# Pairing a minibinder with a strand of a Capnocytophaga alpha/beta hydrolase

An exposed beta strand offers backbone hydrogen bonds, but water can satisfy those too, so a binder usually needs side chains that suit the surrounding surface as well. That was the problem at this site on an alpha/beta hydrolase from Capnocytophaga, where a largely hydrophobic strand lay among a helix and several loops. All structures and binding effects here were computed, and none was tested in the lab.

Target sequence: MFCTFALIMKILYLHGLDSYLQDDRRAVLTPYGEIFAPTIDYRNAPNLFAELQKEYAEVDVLIGSSLGGLIVYYLAQKLGKPCLLFNPALTYRHEVPFNTQPNLNYRAYMQIVIGLQDDVITPWESLSVLREDMSPQQNIEIHLLNTMAHTYPIEIFEKEVKEFFEVKGGSHTGR

Starting binder: MLRPKATIYGRRKVRIRVFDNIFITVYKSPENLDREDLLRGARSFLEINGIDDPEIVEKPGSEA

Co-folded model of the target and the binder:
């Protein structure tokens, strides 16, 4: 059986600074669709946001970690697409070379995973940004994980990924 | 608009409805489960977000 007539889900993954999509994490995503996971040199990417928006306008979902999470946070809102964020670097939103305005009309599902032991991206400041940016009509799940630090084990990634894709399916079934 | 609500699921998690479709779930490890800490975390989050007088509901079962 071939699923091309049903269209394979297209997934954009953005890694954090000086990182990449590791093989074990790619294997977690593979069951859900086609993975686009560019390895980005964030220190030499002056037009990154515009280029990502143009190149990946047709992806179905966006996933990001740390700095990649910050970019996906705004890019998903710009594209109107669901997103899954791991320890997004929201406290650095004023240090990136692109417009960091939230989209108050964004209605796609957003799942945000924040490690309460994260000492790189302060979880309470991240929550403050989210509160400032959200509007009451949005569809947001924030998961605060008491034992998660800035880096996190594959088990957390797998659990959150599974929930993200099942919640999207669950939304179609009306829960 | 529904009243903000915090649901305590035994020692596993607290799920907070901030708005109709905006939820925050606080997960704690089994070794660190202290019901008062879960309540404090939920109240602190609600207070930081300006949410006064939420409904608090406890669900039994996960400790059974």
């Amino acid at each position: 059986m071939f699923c091309t007539f049903a269209l394979i889900m297209k997934i954009l993954y953005l890694h954090g600074l000086d990182s990449y999509l590791q093989d074990d994490r790619r294997a977690v995503l593979t069951p859900y669709g086609e993975i686009f996971a560019p390895t980005i040199d964030y220190r030499n990417a002056p037009n990154l946001f515009a280029e990502l928006q143009k190149e990946y306008a047709e992806v179905d979902v966006l996933i990001g970690s740390s700095l990649g999470g910050l970019i996906v946070y705004y890019l998903a809102q710009k594209l109107g697409k669901p997103c899954l964020l791991f320890n997004p670097a929201l406290t650095y939103r004023h240090e990136v070379p692109f417009n960091t305005q939230p989209n108050l009309n964004y209605r796609a599902y957003m799942q945000i995973v924040i490690g309460l032991q994260d000492d790189v991206i302060t979880p309470w400041e991240s929550l403050s940004v989210l509160r400032e940016d959200m509007s009451p009509q949005q569809n947001i799940e924030i998961h605060l994980l008491n034992t998660m630090a800035h880096t996190y084990p594959i088990e957390i990634f797998e659990k959150e990924v599974k929930e993200f894709f099942e919640v999207k399916g669950g939304s179609h079934t009306g829960r | 608009m529904l009243r903000p609500k915090a649901t305590i699921y035994g020692r596993r998690k607290v799920r907070i409805r901030v708005f109709d479709n905006i939820f925050i779930t606080v997960y704690k490890s089994p070794e660190n489960l202290d019901r008062e800490d879960l309540l404090r975390g939920a109240r602190s989050f609600l207070e930081i977000n300006g949410i006064d007088d939420p409904e608090i509901v406890e669900k039994p079962g996960s400790e059974a």

The binder had 64 residues, so every residue numbered above 100 belongs to the target. In the starting model, binder Asn21, Phe23, Thr25 and Tyr27 paired backbone to backbone with target Ile140, Ile142, Leu144 and Asn146. Binder Phe19 lay against the target loop carrying Met134 and Pro136, while the binder's helix reached Leu127 and Arg131. Each design was made from the best one so far, called the template.

## K28N and S44R

This pair was likely, relative to the start, highly beneficial for binding. Binder loop residue Lys28 had only grazed target Asn146, whereas Asn28 hydrogen-bonded to it. In the helix, Ser44 had lacked a steady partner, but the longer Arg44 lay against target Trp124, an aromatic surface of the kind arginine often favors. Ile48 also met Trp124, and Ser29 met Thr147. The edits shared the credit, and both entered the template.

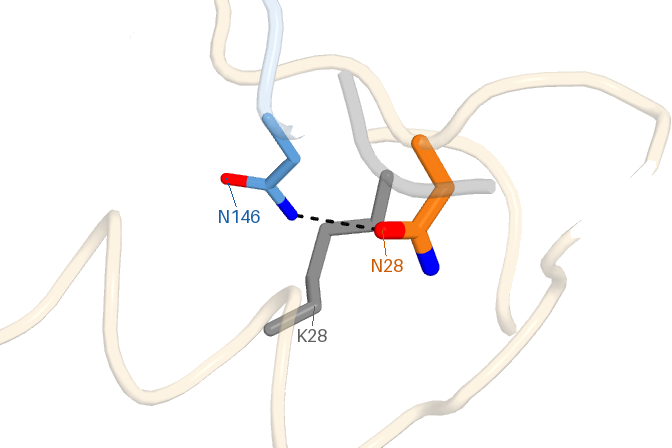
K28N beside target Asn146, with the old side chain in gray, the new one in orange and target residues in blue. Each close-up shows one of several predicted models, with close polar atoms joined by dashes; the discussion ignores those that don't recur across predictions.

## L38V and I48G

With these helix edits, the binder was predicted to grip far more loosely than the template. Gly48 gave up isoleucine's contact with target Trp124, Arg44 lost that ring too, and Val38 lacked leucine's faint touch on Asn146. Uncovering the tryptophan and putting flexible glycine in a helix were plausible costs, though L38V may have contributed.

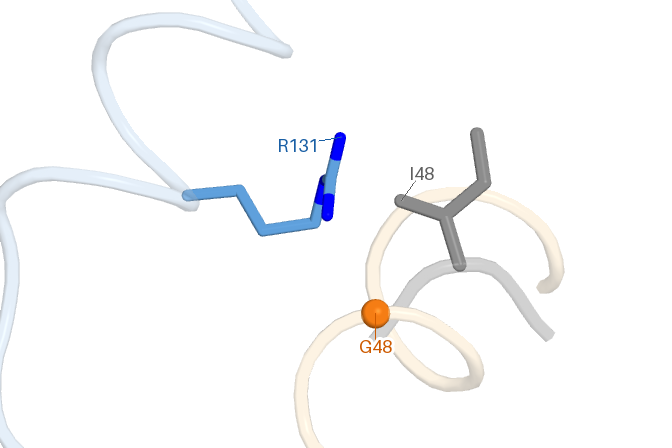
I48G near target Arg131, with the old binder laid onto the new pose.

## I24N and Y27F

When these strand edits were tried, binding dropped sharply, per the model. Binder Ile24 had rested on target Ile142 and Leu144, and Tyr27 on His143 and Leu145. The variant could not be placed reliably, so its contacts were unknown. A polar amide facing hydrophobic residues was a reasonable suspect, but the loss of tyrosine's hydroxyl was not tested separately.

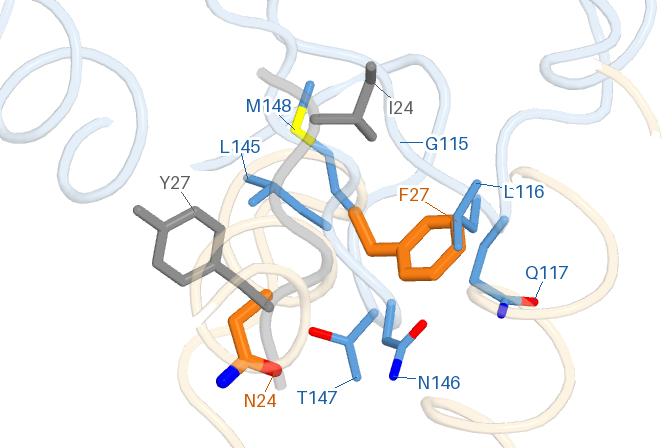
Y27F and I24N laid onto the earlier pose, with target residues including Leu116, Leu145 and Asn146.

## Y27E

Predicted affinity following Y27E turned out about unchanged. Glu27 kept the backbone pairing and the contact with target Leu145, while trading tyrosine's contact with His143 for a salt bridge to Lys159. Gain and loss may have cancelled, and the template stayed as it was.

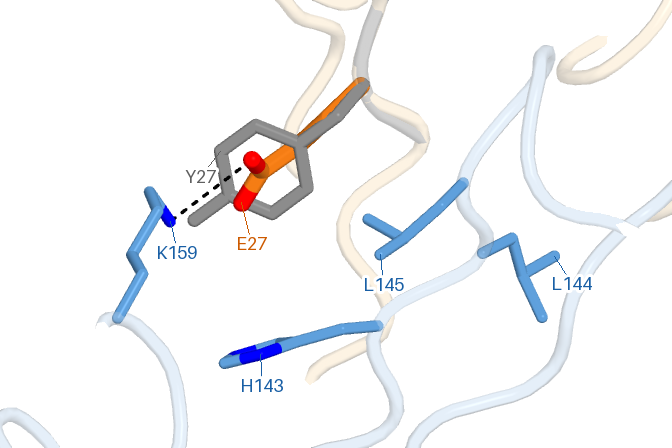
Y27E with target His143, Leu144, Leu145 and Lys159.

## F19I

From what the model said, F19I likely diminished binding greatly. On the binder's second strand, Phe19 had spanned target Met134 and Pro136. Ile19 reached only Pro136, and binder Ile22 lost its contact with Gln138. In this template, the shorter, branched side chain apparently covered the loop less well than the flat ring.

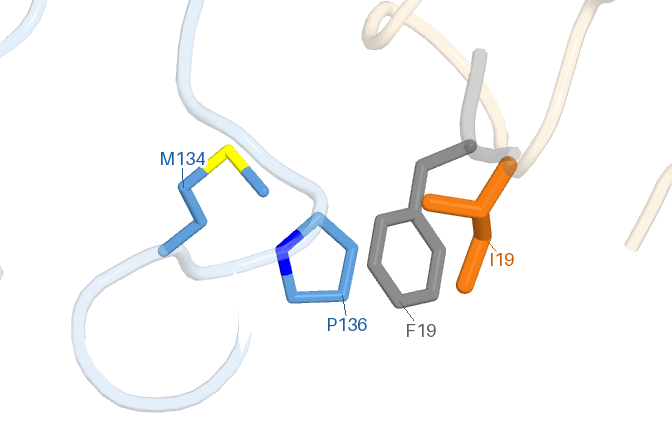
F19I beside target Met134 and Pro136.

## T25G and S29D

These edits were likely very detrimental to binding compared with the template. Gly25 kept the backbone bonds to target Ile142 and Leu144, and loop residue Asp29 added a hydrogen bond to Thr147, although Phe23 lost contact with Glu141. Those changes hardly explained so large a drop. Glycine's poor strand propensity was one possible cause.

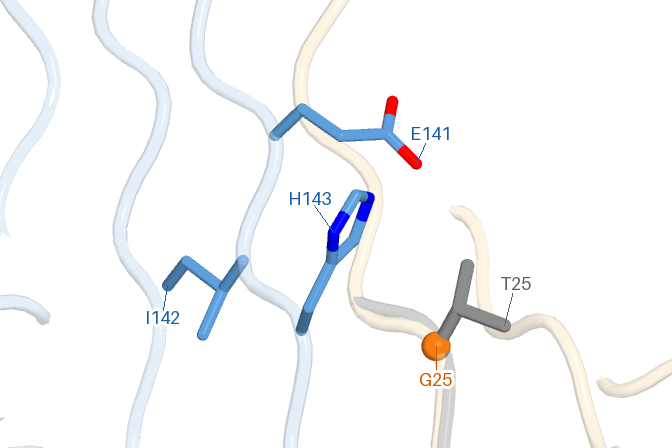
T25G opposite target Glu141, Ile142 and His143.

## V26S and G50Q

Once these edits were made, the binder was expected to hold much more loosely. Strand residue Val26 had sat against target Leu144, whereas Ser26 only skimmed it and Asn146. Loop position 50 had no steady partner before or after. Lost hydrophobic cover could explain the result, as could strain from replacing a loop glycine.

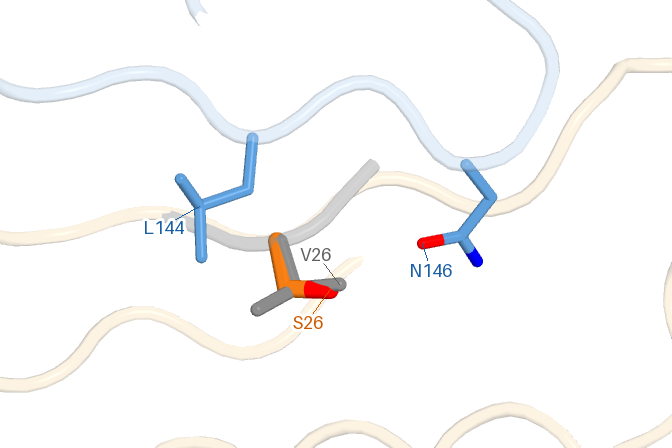
V26S near target Leu144 and Asn146.

## F19L and L38R

With this pair, modeled binding fell steeply. Leu19 kept target Pro136 but lost Met134, helix residue Arg38 lost leucine's light touch on Asn146, and Ser29 came away from Thr147. The change at 19 resembled that of F19I, but the new charge at 38 might have done much of the damage.

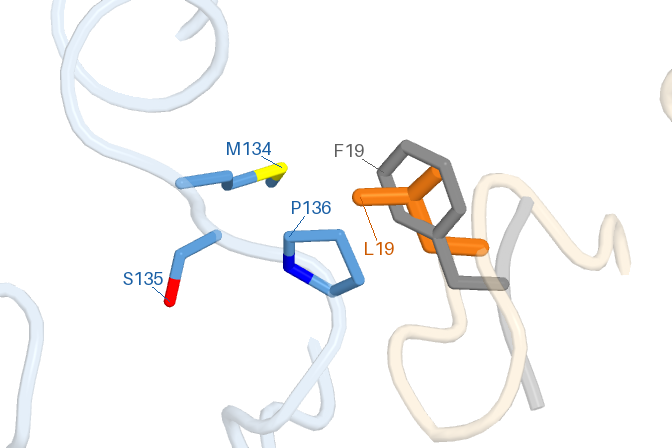
F19L beside target Met134, Ser135 and Pro136.

## D37G and N49V

Computed affinity after these helix edits came out about the same. Val49 engaged target Arg131 through packing and a backbone hydrogen bond, where Asn49 had only brushed it, and Phe45 and Ile48 gained hydrophobic contacts. Meanwhile, Gly37 lost a faint contact with Asn146, and Tyr27 left Leu145. The added contacts brought no net benefit, and neither edit was kept.

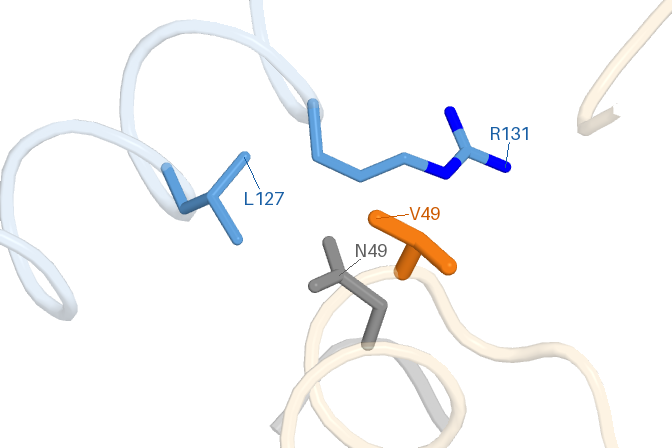
N49V with target Leu127 and Arg131.

## F19I and Y27E

According to the model, this combination likely weakened binding. Ile19 again lost target Met134, while Glu27 again bridged to Lys159, this time also lying near the like-charged Glu160. Given the two single edits, F19I was the more probable cause.

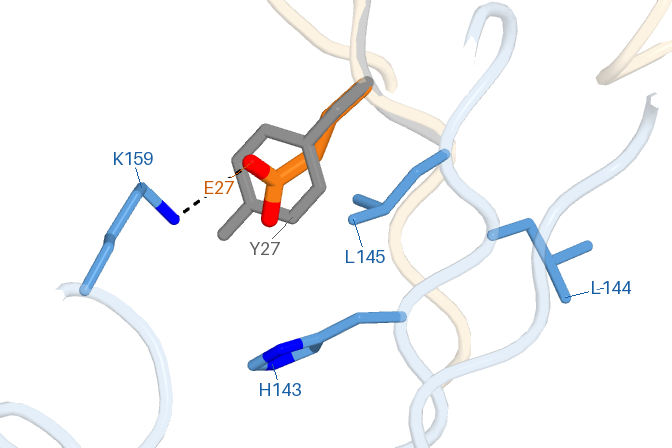
Y27E among target His143, Leu144, Leu145 and Lys159.

## Y27E and G41K

Relative to the template, this pair was likely beneficial for binding. Helix residue Gly41 had scarcely reached target Trp124. Lys41 laid its long side chain against Trp124 and Leu116 and hydrogen-bonded to Asn146, as binder Asp37 now did too. Glu27 formed its salt bridge to Lys159. Since Y27E alone had been neutral, the gain probably came from G41K, by itself or in cooperation with it. Both were carried forward.

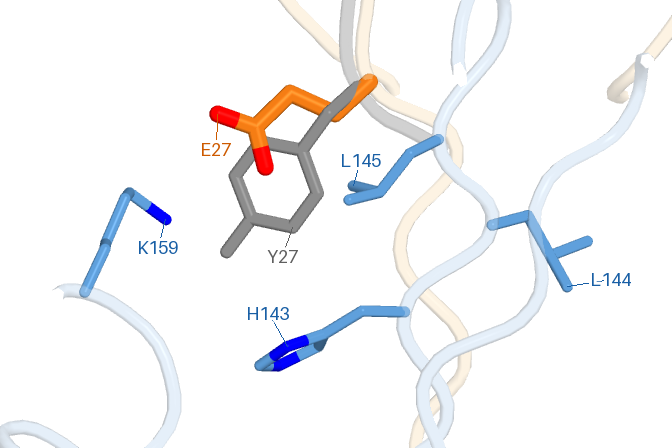
Y27E alongside target His143, Leu144, Leu145 and Lys159.

## F23L and N28Y

After these edits, the predicted grip was far looser than the new template's. Phe23 had paired with target Ile140 and Ile142, and Asn28 had hydrogen-bonded to Asn146. No dependable arrangement emerged for the variant, so contacts could not show whether the lost ring or the bulkier loop residue mattered more.

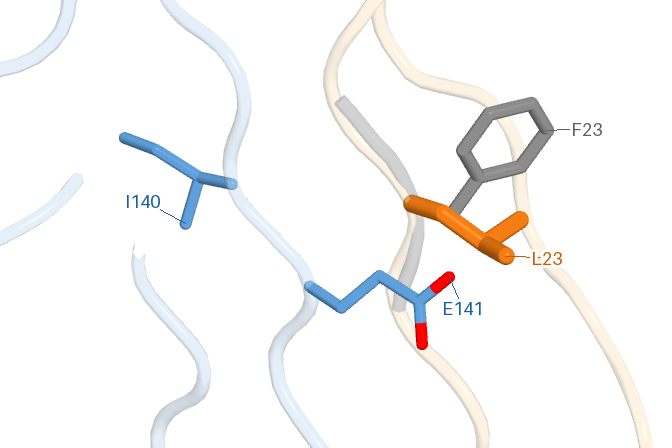
F23L near target Ile140 and Glu141.

## I22T and R44K

When this pair was tried, binding held steady, per the model. Strand residue Ile22 had nestled among target Met134, Gln138 and Ile140. Thr22 instead hydrogen-bonded to the Gln138 backbone, perhaps repaying the lost packing. Lys44 lay on Trp124 as arginine had. The template was retained.

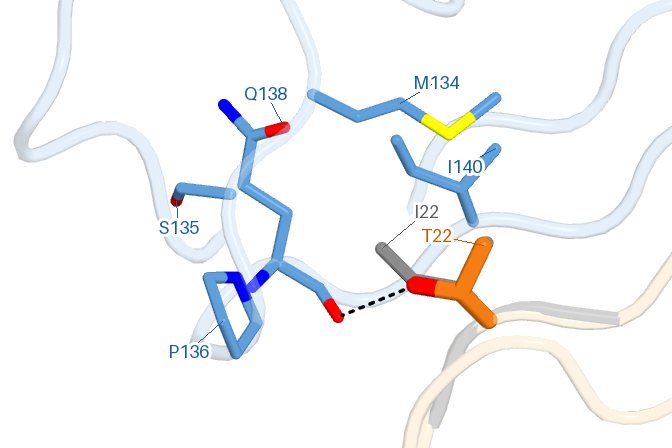
I22T with target Met134, Ser135, Pro136, Gln138 and Ile140.

## F23R

Predicted affinity following F23R turned out far lower, and the model could not settle on a placement. Phe23's bonds to target Ile140 and Ile142 used backbone atoms that arginine also has, so they did not explain the loss. The ring may have helped hold the binder's strand in shape.

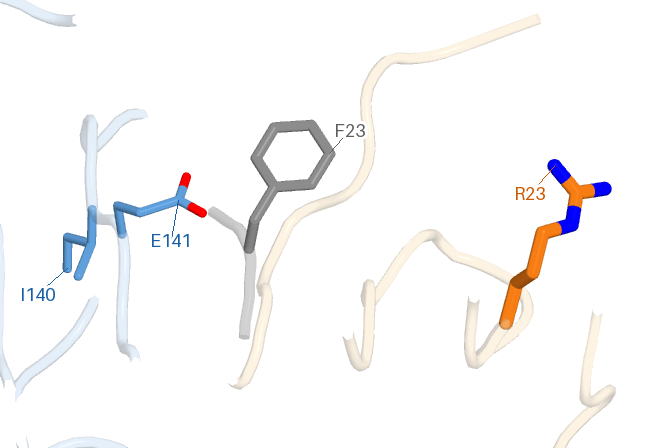
F23R laid onto the earlier pose, beside target Ile140 and Glu141.

## I22E

The model indicated that I22E likely diminished binding. Glu22 made only glancing contact with target Met134, Ser135, Gln138 and Ile140. Threonine had been tolerated here alongside R44K, so the trouble was probably a charge that is costly to strip of water, with no hydrogen bond in return.

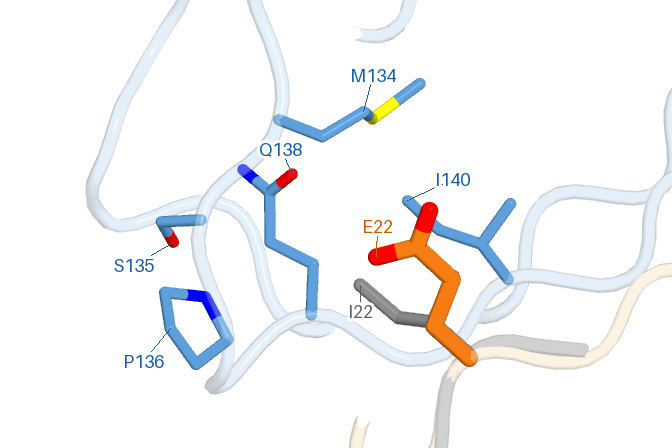
I22E with target Met134, Ser135, Pro136, Gln138 and Ile140.

## R15K

R15K was likely neutral for binding and was not kept. On the binder's second strand, Arg15 had formed a salt bridge with target Glu141 while sitting near the positive Lys168. Lys15 engaged neither, so an attraction and a repulsion may have vanished together.

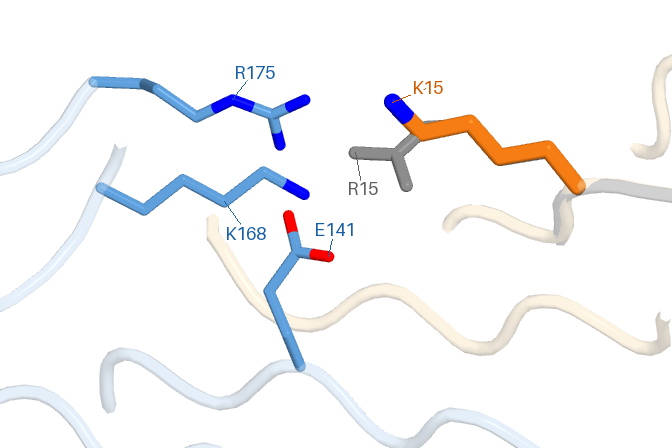
R15K with target Glu141, Lys168 and Arg175.

## F45V

Once F45V was made, the binder was predicted to grip more tightly. Helix residue Phe45 had contacted target Leu127, while the smaller Val45 met both Leu127 and Trp124. Binder Ile48 also reached Leu127, and Lys41 settled against Asn146. Removing bulk seemingly let the two helices fit together better, and this design became the template.

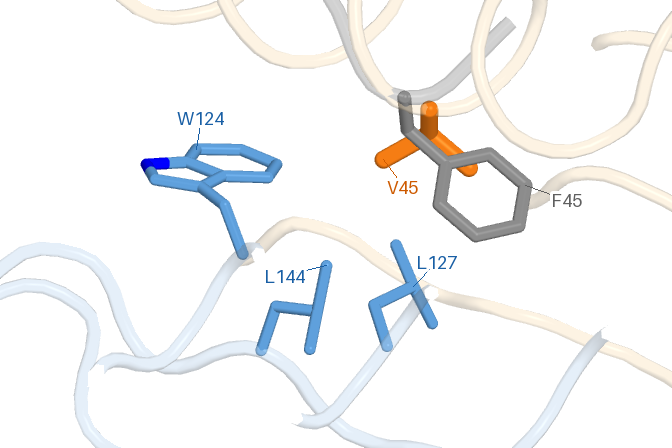
F45V among target Trp124, Leu127 and Leu144.

## V26W and N49H

With these edits, modeled binding stayed level. Trp26 remained on target Leu144, and His49 added Met134 to the existing Arg131 contact. However, Glu27 lost its strand pairing and its contact with Leu145, gaining a different hydrogen bond to Asn146. Extra packing may have offset a disturbed strand end, and neither edit was adopted.

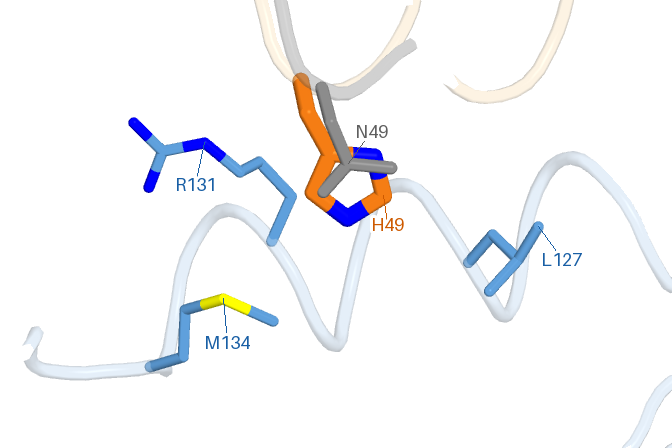
N49H near target Leu127, Arg131 and Met134.

## F19L and T25S

Computed affinity following this pair was essentially unchanged, leaving the template in place. Ser25 preserved the backbone bonds to target Ile142 and Leu144. Leu19 only grazed Ser135 and Pro136, where Phe19 had covered Arg131, Met134 and Pro136. The contacts did not explain this tolerance, though the edits adopted since the earlier changes at 19 may have reduced reliance on that loop.

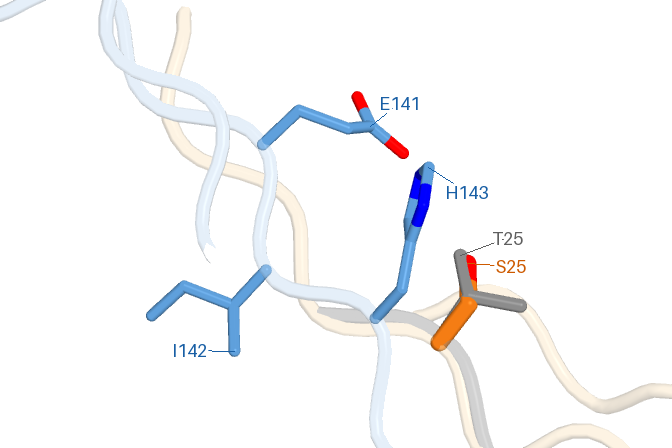
T25S opposite target Glu141, Ile142 and His143.

## The final design and what the predictions favored

The best design was the one produced by F45V, carrying Y27E, K28N, G41K, S44R and F45V. It was predicted to bind far better than the start, with a confidently modeled interface.

Final binder: MLRPKATIYGRRKVRIRVFDNIFITVENSPENLDREDLLRKARRVLEINGIDDPEIVEKPGSEA

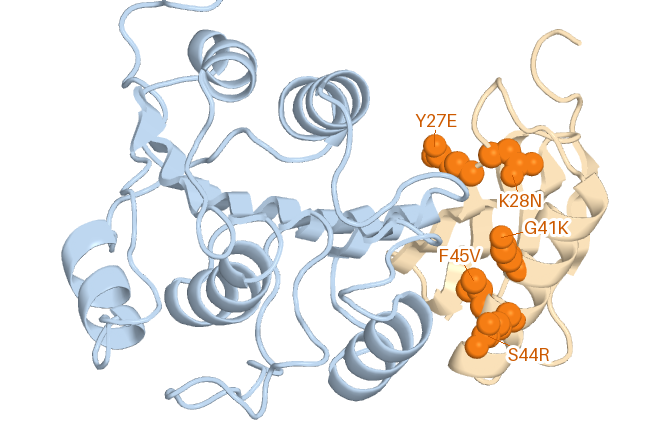
The whole final complex, with the target in pale blue, the binder in pale orange and side chains that differ from the start as orange spheres.

The predictions favored a binder strand paired along target Ile140 to Asn146, with phenylalanine at binder position 23, hydrophobic residues at 24 and 26, and threonine or serine at 25. Position 22 accepted isoleucine or a hydrogen-bonding threonine, and 27 accepted tyrosine or a glutamate facing target Lys159. Phenylalanine at 19 was the most dependable cover for Met134 and Pro136.

Each predicted improvement added contacts around target Trp124 and Asn146. The favored arrangement had lysine at binder position 41, arginine or lysine at 44, compact valine at 45, isoleucine at 48, and asparagine at 28 to bond with Asn146.

The clearest things to avoid, each tested alone, were arginine at 23, glutamate at 22 and isoleucine at 19. Glycine at 25 or 48, small polar residues at 24 or 26, and leucine at 23 with tyrosine at 28 also looked unfavorable, although that evidence came only from paired edits.